# Substitutions in a nanobody against the sulfur carrier protein ThiS

Target, ThiS: MDIQVNQQPLSLPERATVADALAAFGARPPFAVAVNGAFVARARHDGHVLNAGDRVDVVRPVTGG

Starting nanobody, numbered sequentially along the chain: QVQLVESGGGLVQAGGSLRLSCAASRRTLNINSMAWFRQAPGKEREFVAKIYWDSGSTTYGDSVKGRFTISRDNAEYLVYLQMDSLKPEDTAVYYCAARVTSRESGRLVLSEYWGQGTQVTVSS

Folding the sequences together gives this model.
């Protein structure tokens, strides 16, 4: 199945999770993750199964000024 | 292509222990994670354990928590499953799987590879 991570295409096997996508993308902590505009808590990354066409956004948390 | 070879299966009495090994092709670049699944006759394939290659983070199926331990040796491209306190219901063919990141035509691809399986039989 095909998804996007920060607008980059990523092809995944079935039942791949947010954790799989982040590892394949090379995301380094700290970061926050949204799937289709909805934030996904870090504890749920390995449990959140992705679907074809999902948009994953990986962002750095705001740490203040 | 990534090849996975399981070993260490066999017959063991209930309450006993067994250690499975899975060797990935040498110089397999960008392993994302490796995992063990099992399938008993007449049942669906069941997730057993997963380890993320870089972080070492692990996840276990509910039926094996506290009894099985997954570990890896990054340098030798090996993953292990230590199975303790074995029960007859652990009898199954155990499969090693790997998810590997590659770049194909400029896009990232996470591919999944499977071994041939190794039989574990736990007698009462």
């Amino acid at each position: 199945m095909d998804i996007q991570v920060n607008q980059q295409p990523l092809s995944l096997p079935e039942r791949a999770t947010v954790a799989d996508a982040l590892a394949a993308f090379g995301a380094r902590p700290p970061f926050a993750v949204a799937v289709n505009g909805a934030f996904v808590a870090r504890a749920r990354h390995d449990g959140h199964v992705l679907n074809a066409g999902d948009r994953v956004d990986v962002v750095r948390p705001v740490t203040g000024g | 292509q990534v090849q996975l070879v399981e070993s260490g299966g066999g017959l063991v009495q209930a309450g006993g222990s067994l250690r499975l090994s899975c060797a990935a092709s040498r110089r397999t670049l960008n392993i994302n994670s490796m995992a063990w699944f099992r399938q008993a006759p007449g049942k669906e394939r069941e997730f057993v354990a997963k380890i993320y290659w870089d972080s070492g983070s692990t996840t276990y199926g509910d039926s094996v928590k506290g009894r099985f331990t997954i570990s890896r040796d990054n340098a030798e491209y090996l993953v292990y499953l230590q199975m303790d306190s074995l029960k007859p219901e652990d009898t199954a063919v155990y499969y090693c799987a790997a998810r590997v990141t590659s770049r194909e035509s400029g896009r990232l691809v996470l591919s999944e590879y499977w071994g041939q399986g190794t039989q574990v039989t736990v007698s009462s």

Every structure and binding outcome described here was computed, and none was measured.

## 1. N32S/L108G/V109I

Carrying N32S/L108G/V109I, the binder was predicted to interact more weakly than the parent sequence, here the starting nanobody. N32 in CDR1 had hydrogen-bonded to the backbone of target D20. In CDR3, L108 had paired backbone to backbone with target S11, and V109 had rested against the same residue. The mutant could not be placed reliably. Serine's shorter reach or glycine's flexibility may have been responsible, but the substitutions were not tested separately.

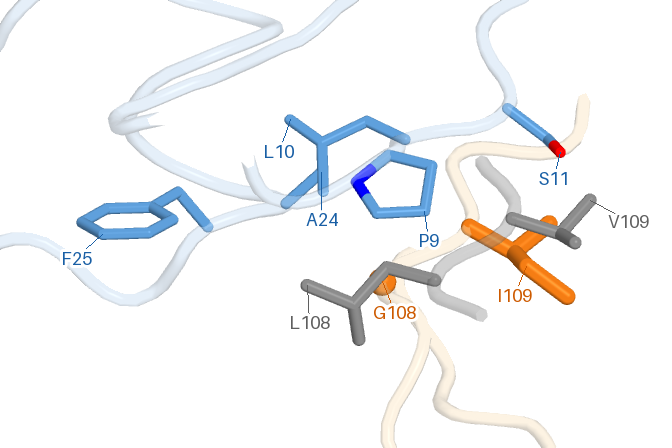
L108G and V109I near target P9, L10 and S11, with old side chains gray, new ones orange and target residues blue. Dashes in these pictures mark polar contacts in a single prediction; a bond that most other predictions lack is treated as absent in the text.

## 2. L108W

The L108W mutant lost predicted affinity, and its position on the target was uncertain. Tryptophan can in principle make leucine's backbone hydrogen bond to target S11, so the bulk of the indole ring was a plausible cause.

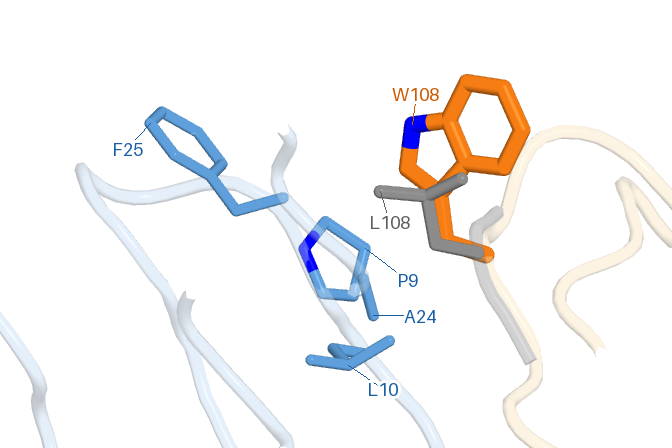
L108W beside target P9, L10, A24 and F25.

## 3. Y52L/T59Y/L108Y

For Y52L/T59Y/L108Y, the model indicated severely impaired binding and offered no dependable arrangement. In CDR2, Y52 had lain against target A19 and D46 and hydrogen-bonded to D20 and D46, while T59 had also bonded to D46. Leucine removed the hydroxyl at 52, and large rings arrived at 59 and 108. Any of these could have contributed.

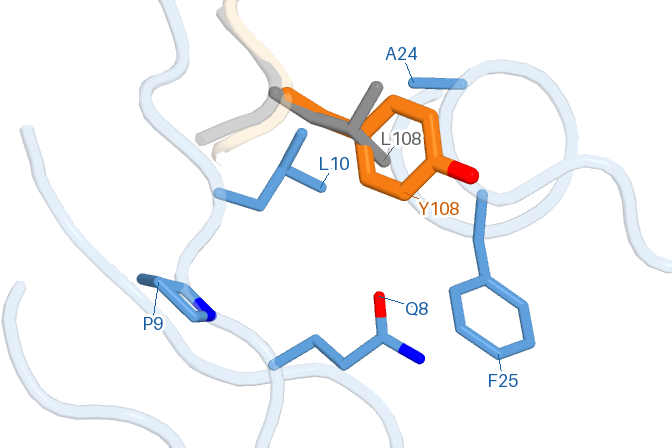
L108Y beside target Q8, P9, L10, A24 and F25.

## 4. K50E

The K50E mutant looked like a far worse binder than the parent sequence in the prediction, which found no convincing complex. K50 in CDR2 had formed salt bridges with target D20 and D46. Glutamate brought a negative charge to these carboxylates, probably turning attraction into repulsion.

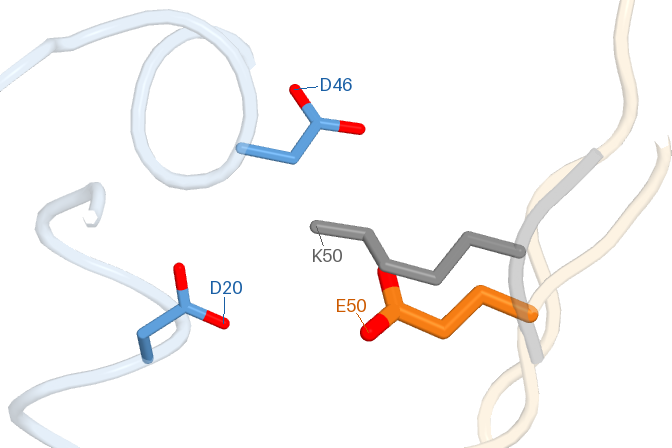
K50E with target D20 and D46.

## 5. T101I

Carrying T101I, the binder was expected to bind about as well as the parent sequence. Isoleucine kept this CDR3 position against A24 in the target's helix, so threonine's hydroxyl appeared dispensable. Binder N32 gained contact with target A23 and a hydrogen bond to the backbone of A24, without evident benefit. The substitution was not retained.

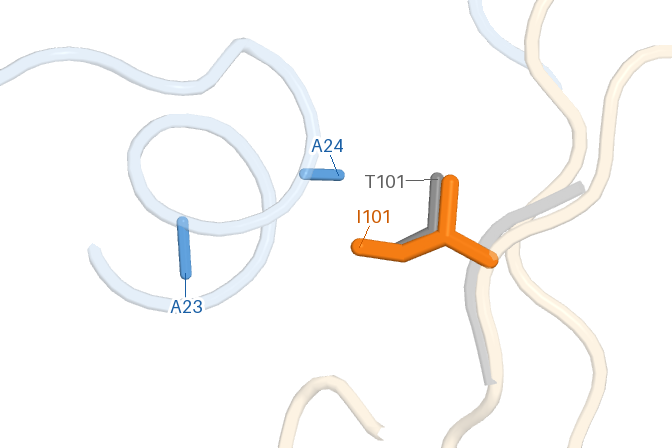
T101I next to target A23 and A24.

## 6. S33E/R99K/L110A

Here S33E/R99K/L110A sharply lowered predicted binding, leaving the geometry unresolved. S33 in CDR1 had only grazed target D20. In CDR3, R99 had contacted target P13 and formed a salt bridge with D20, while L110 had paired with the backbone of target S11 and nestled against L12, P13 and D20. Lysine preserved the charge at 99, but glutamate near D20 and the loss of nonpolar surface at 110 were both plausible liabilities.

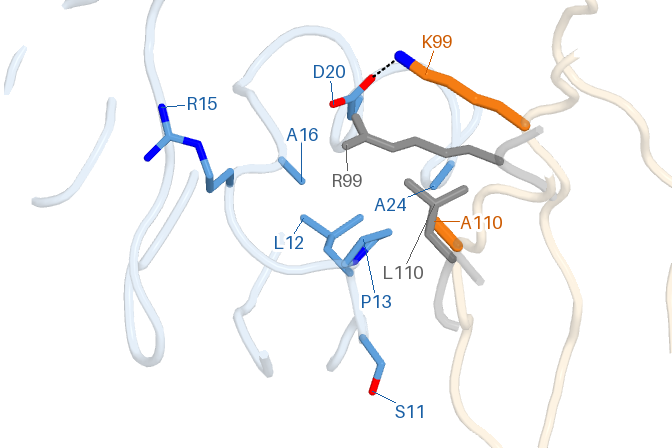
L110A and R99K with target S11, L12, P13, A16 and D20.

## 7. L110V

With L110V, the computed interaction was stronger than that of the parent sequence. Valine kept the backbone bond to target S11 and the contacts with L12 and P13, but no longer reached D20. Binder T59 also settled against target D46. These small differences did not clearly explain the gain, although they showed that a shorter nonpolar side chain could serve. This mutant became the parent sequence.

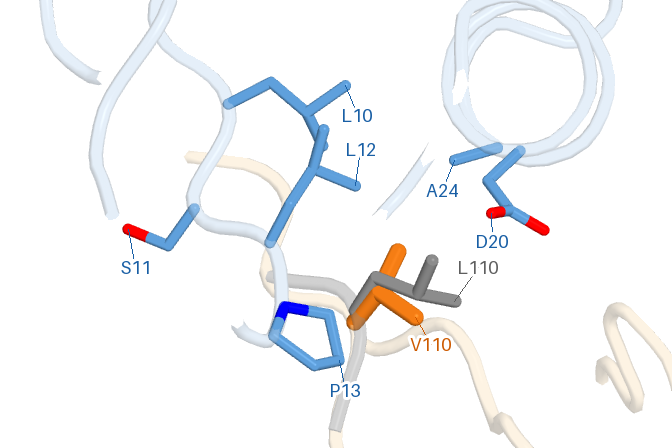
L110V among target S11, L12, P13 and D20.

## 8. L108W/V109N

The L108W/V109N mutant suffered a large loss of predicted affinity. W108 kept the backbone bond to target S11, and N109 added a hydrogen bond to S11 while preserving valine's contact with it. The contacts therefore did not account for the decline. Tryptophan had already been unfavorable alone, and the additional polar bond did not rescue it.

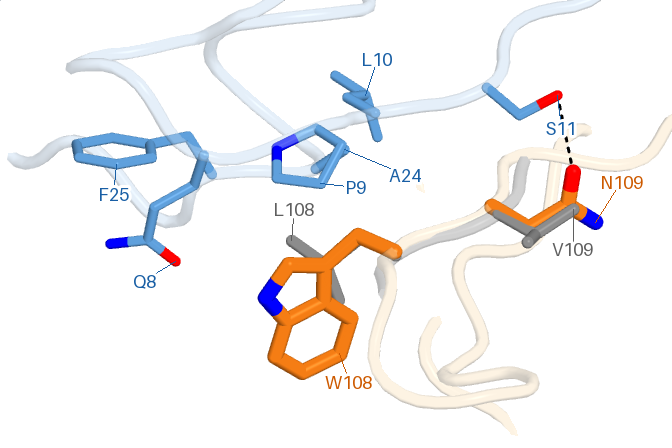
L108W and V109N near target L10, S11, A24 and F25.

## 9. N32D/R107K/E112L

The calculation for N32D/R107K/E112L gave greatly impaired binding and no trustworthy placement. R107 in CDR3 had formed a salt bridge with target D2, lain against P9 and hydrogen-bonded to S11. Lysine kept its charge but lacked the broad guanidinium group. Aspartate at 32 removed the amide that had presumably donated a hydrogen bond to the backbone of target D20, whereas E112 had only brushed target P13. Their separate effects remained unknown.

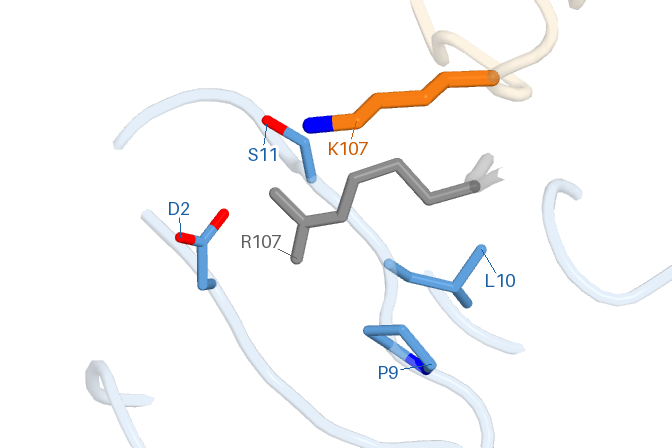
R107K with target D2, P9 and S11.

## 10. L108P

In the model, the L108P mutant looked like a worse binder than the parent sequence. Proline touched target L10 and retained a backbone bond to S11, necessarily through its carbonyl, since it has no amide hydrogen. However, binder Y52 lost its hydrogen bond to target D20, and T59 lost its close contact with D46. The rigid ring may have shifted the way the nanobody sat.

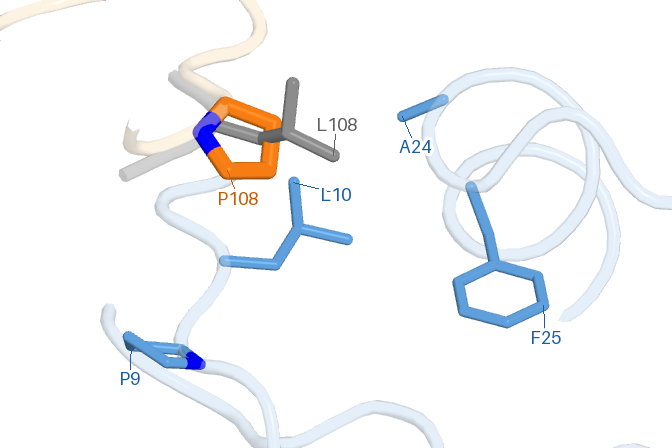
L108P beside target P9, L10, A24 and F25.

## 11. G106R/L108I/V110L

Carrying G106R/L108I/V110L, the binder was predicted to bind better than the parent sequence. G106 in CDR3 had made no lasting contact, whereas R106 formed a backbone hydrogen bond with target Q8. I108 fitted against target Q8, L10 and A24 and extended the backbone pairing to P9 as well as S11. Restored L110 made the same contacts as valine.

Isoleucine's β-branched side chain favors an extended backbone, and replacing glycine restricts flexibility. Both may have helped CDR3 align with the target's strand, though neither was isolated. All three substitutions were carried forward.

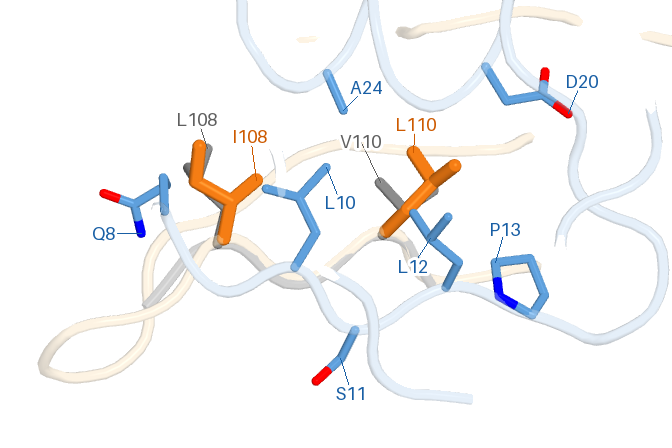
L108I and V110L with target Q8, L10, S11, L12, P13 and A24.

## 12. S105R

Here S105R left computed binding essentially steady. Neither serine nor arginine at this CDR3 position engaged the target consistently, so the added charge apparently had no partner. The parent sequence was kept.

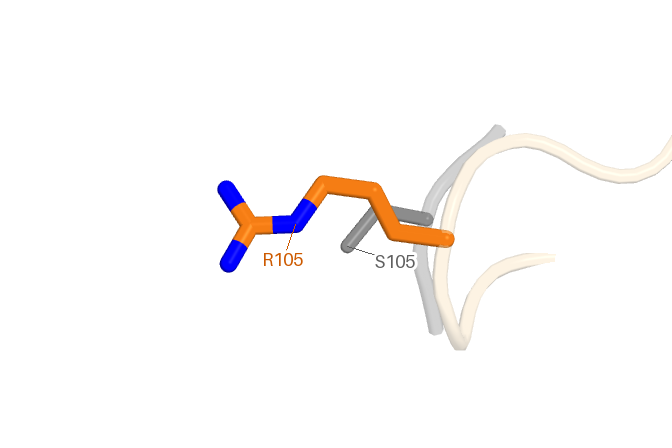
S105R, with no target residue near enough to be drawn.

## 13. Y52F/R107N/E112I

With Y52F/R107N/E112I, the modelled interaction was weaker than that of the parent sequence. F52 kept the ring contacts with target A19, D20 and D46 and added A23, but lost the hydrogen bonds to both aspartates. N107 still contacted target P9 and bonded to S11, without the salt bridge to D2. I112 scarcely reached target P13, and binder R99 lost contact with it. The missing polar interactions offered a likely, though inseparable, set of causes.

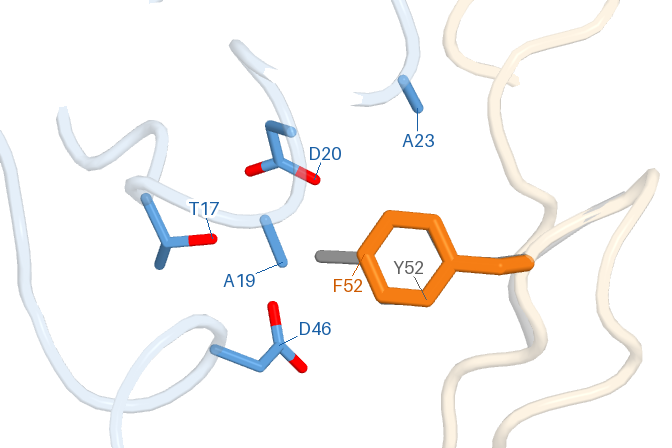
Y52F among target A19, D20, A23 and D46.

## 14. Y52M/R106A/L110M

The Y52M/R106A/L110M mutant roughly kept its predicted affinity. Of tyrosine's partners, M52 retained only target A19. Binder K50 and T59 lost their polar bonds to target D46, while S57 gained one. A106 preserved the backbone bond to target Q8, showing that this did not require arginine. M110 kept leucine's contacts and also reached target D20.

Tyrosine at 52 was thus replaceable in this combination, possibly because gains offset losses. The mutant was not adopted.

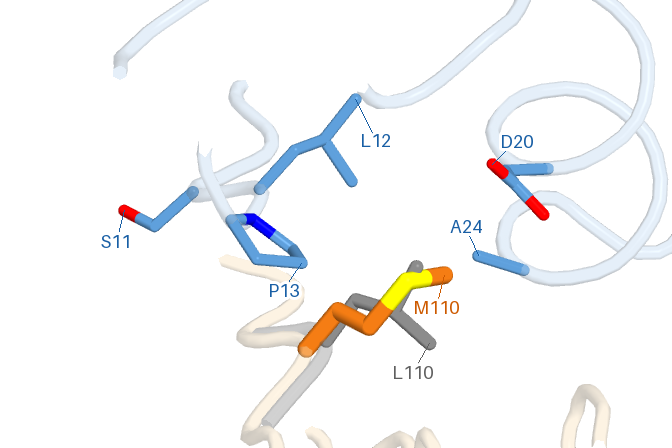
L110M among target S11, L12, P13 and D20.

## 15. R107F/L110N

For R107F/L110N, the prediction was heavily impaired binding, with no well-defined complex. Phenylalanine could supply neither arginine's salt bridge to target D2 nor its side-chain hydrogen bonding. Asparagine put a polar amide where leucine had met the nonpolar target L12 and P13. Either mismatch could have been costly.

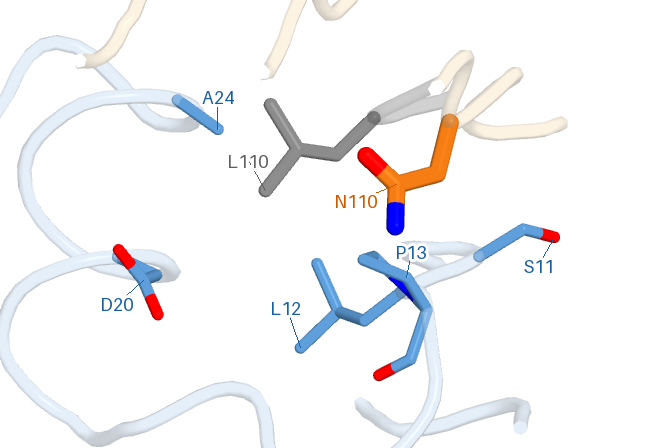
L110N, overlaid on the pose of the parent sequence, with target S11, L12, P13 and D20.

## 16. R99F/T101V

The R99F/T101V mutant appeared, by computation, to be a better binder than the parent sequence. F99 stayed against target P13 but gave up the salt bridge to D20, and V101 stayed against target A24. Binder N32 gained contacts with target A23 and A24, including a hydrogen bond to the latter's backbone. Meanwhile, binder K50 and Y52 lost their interactions with target D46.

Aromatic rings sit well against proline. Because T101I had brought similar N32 contacts without a gain, F99 was a plausible contributor, but it was never tested alone. Both substitutions entered the parent sequence.

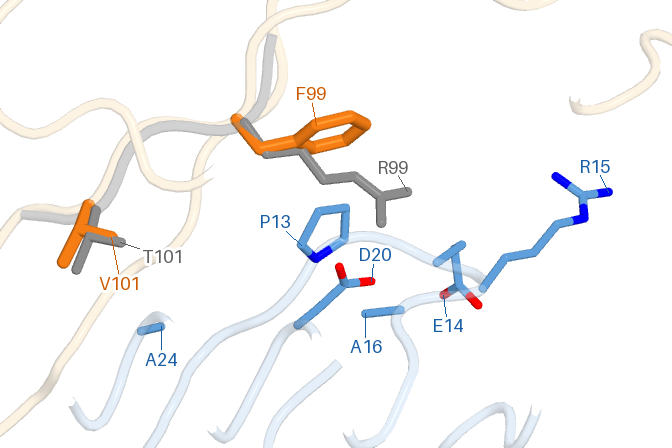
R99F and T101V with target P13, A16, D20 and A24.

## 17. R106G/I108V/E112N

Carrying R106G/I108V/E112N, the binder was expected to bind far worse than the parent sequence. G106 lost the backbone bond to target Q8. V108 still touched target L10 and A24 and paired with S11, but lost the Q8 contact and the P9 backbone bond. N112 maintained contact with target P13, while binder N32 lost its bond to the backbone of target D20 and its packing against A24. Shortened strand pairing was a reasonable explanation, without singling out one substitution.

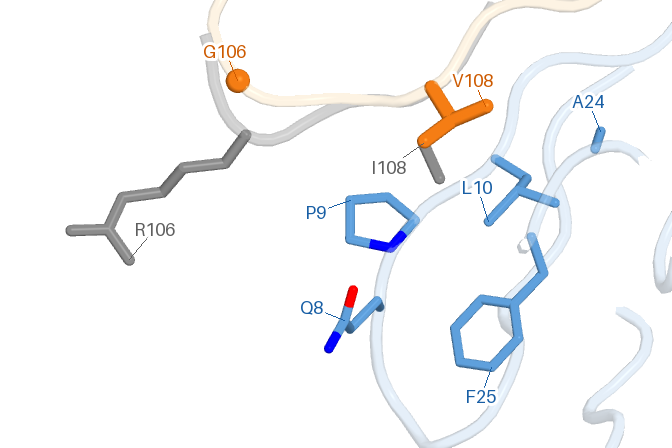
I108V and R106G near target Q8, P9, L10 and A24.

## What ThiS wants from a binder

The best design was mutant 16, which differed from the starting nanobody by R99F/T101V/G106R/L108I. It was predicted to bind far better than the start, with a confidently modelled interface.

Final sequence: QVQLVESGGGLVQAGGSLRLSCAASRRTLNINSMAWFRQAPGKEREFVAKIYWDSGSTTYGDSVKGRFTISRDNAEYLVYLQMDSLKPEDTAVYYCAAFVVSRESRRIVLSEYWGQGTQVTVSS

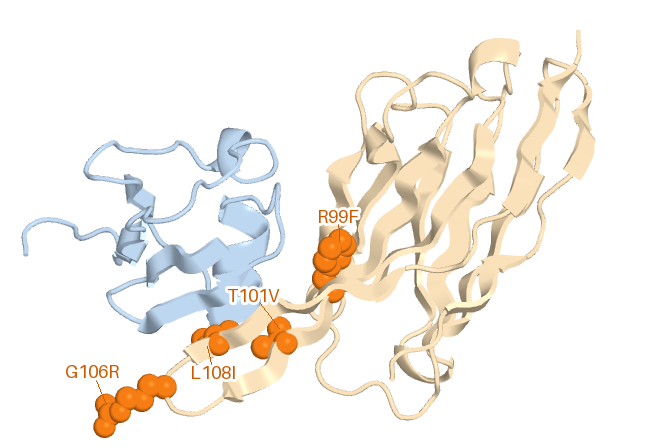
The final complex, with the target pale blue, the binder pale orange and side chains that differ from the start as orange spheres.

The predictions favored a CDR3 whose backbone at 106, 108 and 110 paired with target Q8, P9 and S11. The best combination had a non-glycine residue at 106, isoleucine at 108, and R107 bridging to target D2. Position 110 suited a medium-sized nonpolar side chain against target L12 and P13, with leucine, valine and methionine all accommodated. F99 against target P13 and V101 against A24 were favored together.

Around the target's helix, the predictions favored a positive K50 facing D20, with N32 bonding to the backbone and Y52 providing a ring and hydroxyl, although methionine was tolerated at 52 in one combination. Polar bonds to target D46 proved expendable.

The clearest features to avoid were a negative charge at binder position 50 and tryptophan or proline at 108. Acidic residues at 32 or 33, replacement of R107, and alanine or asparagine at 110 also accompanied predicted losses, but only alongside other substitutions.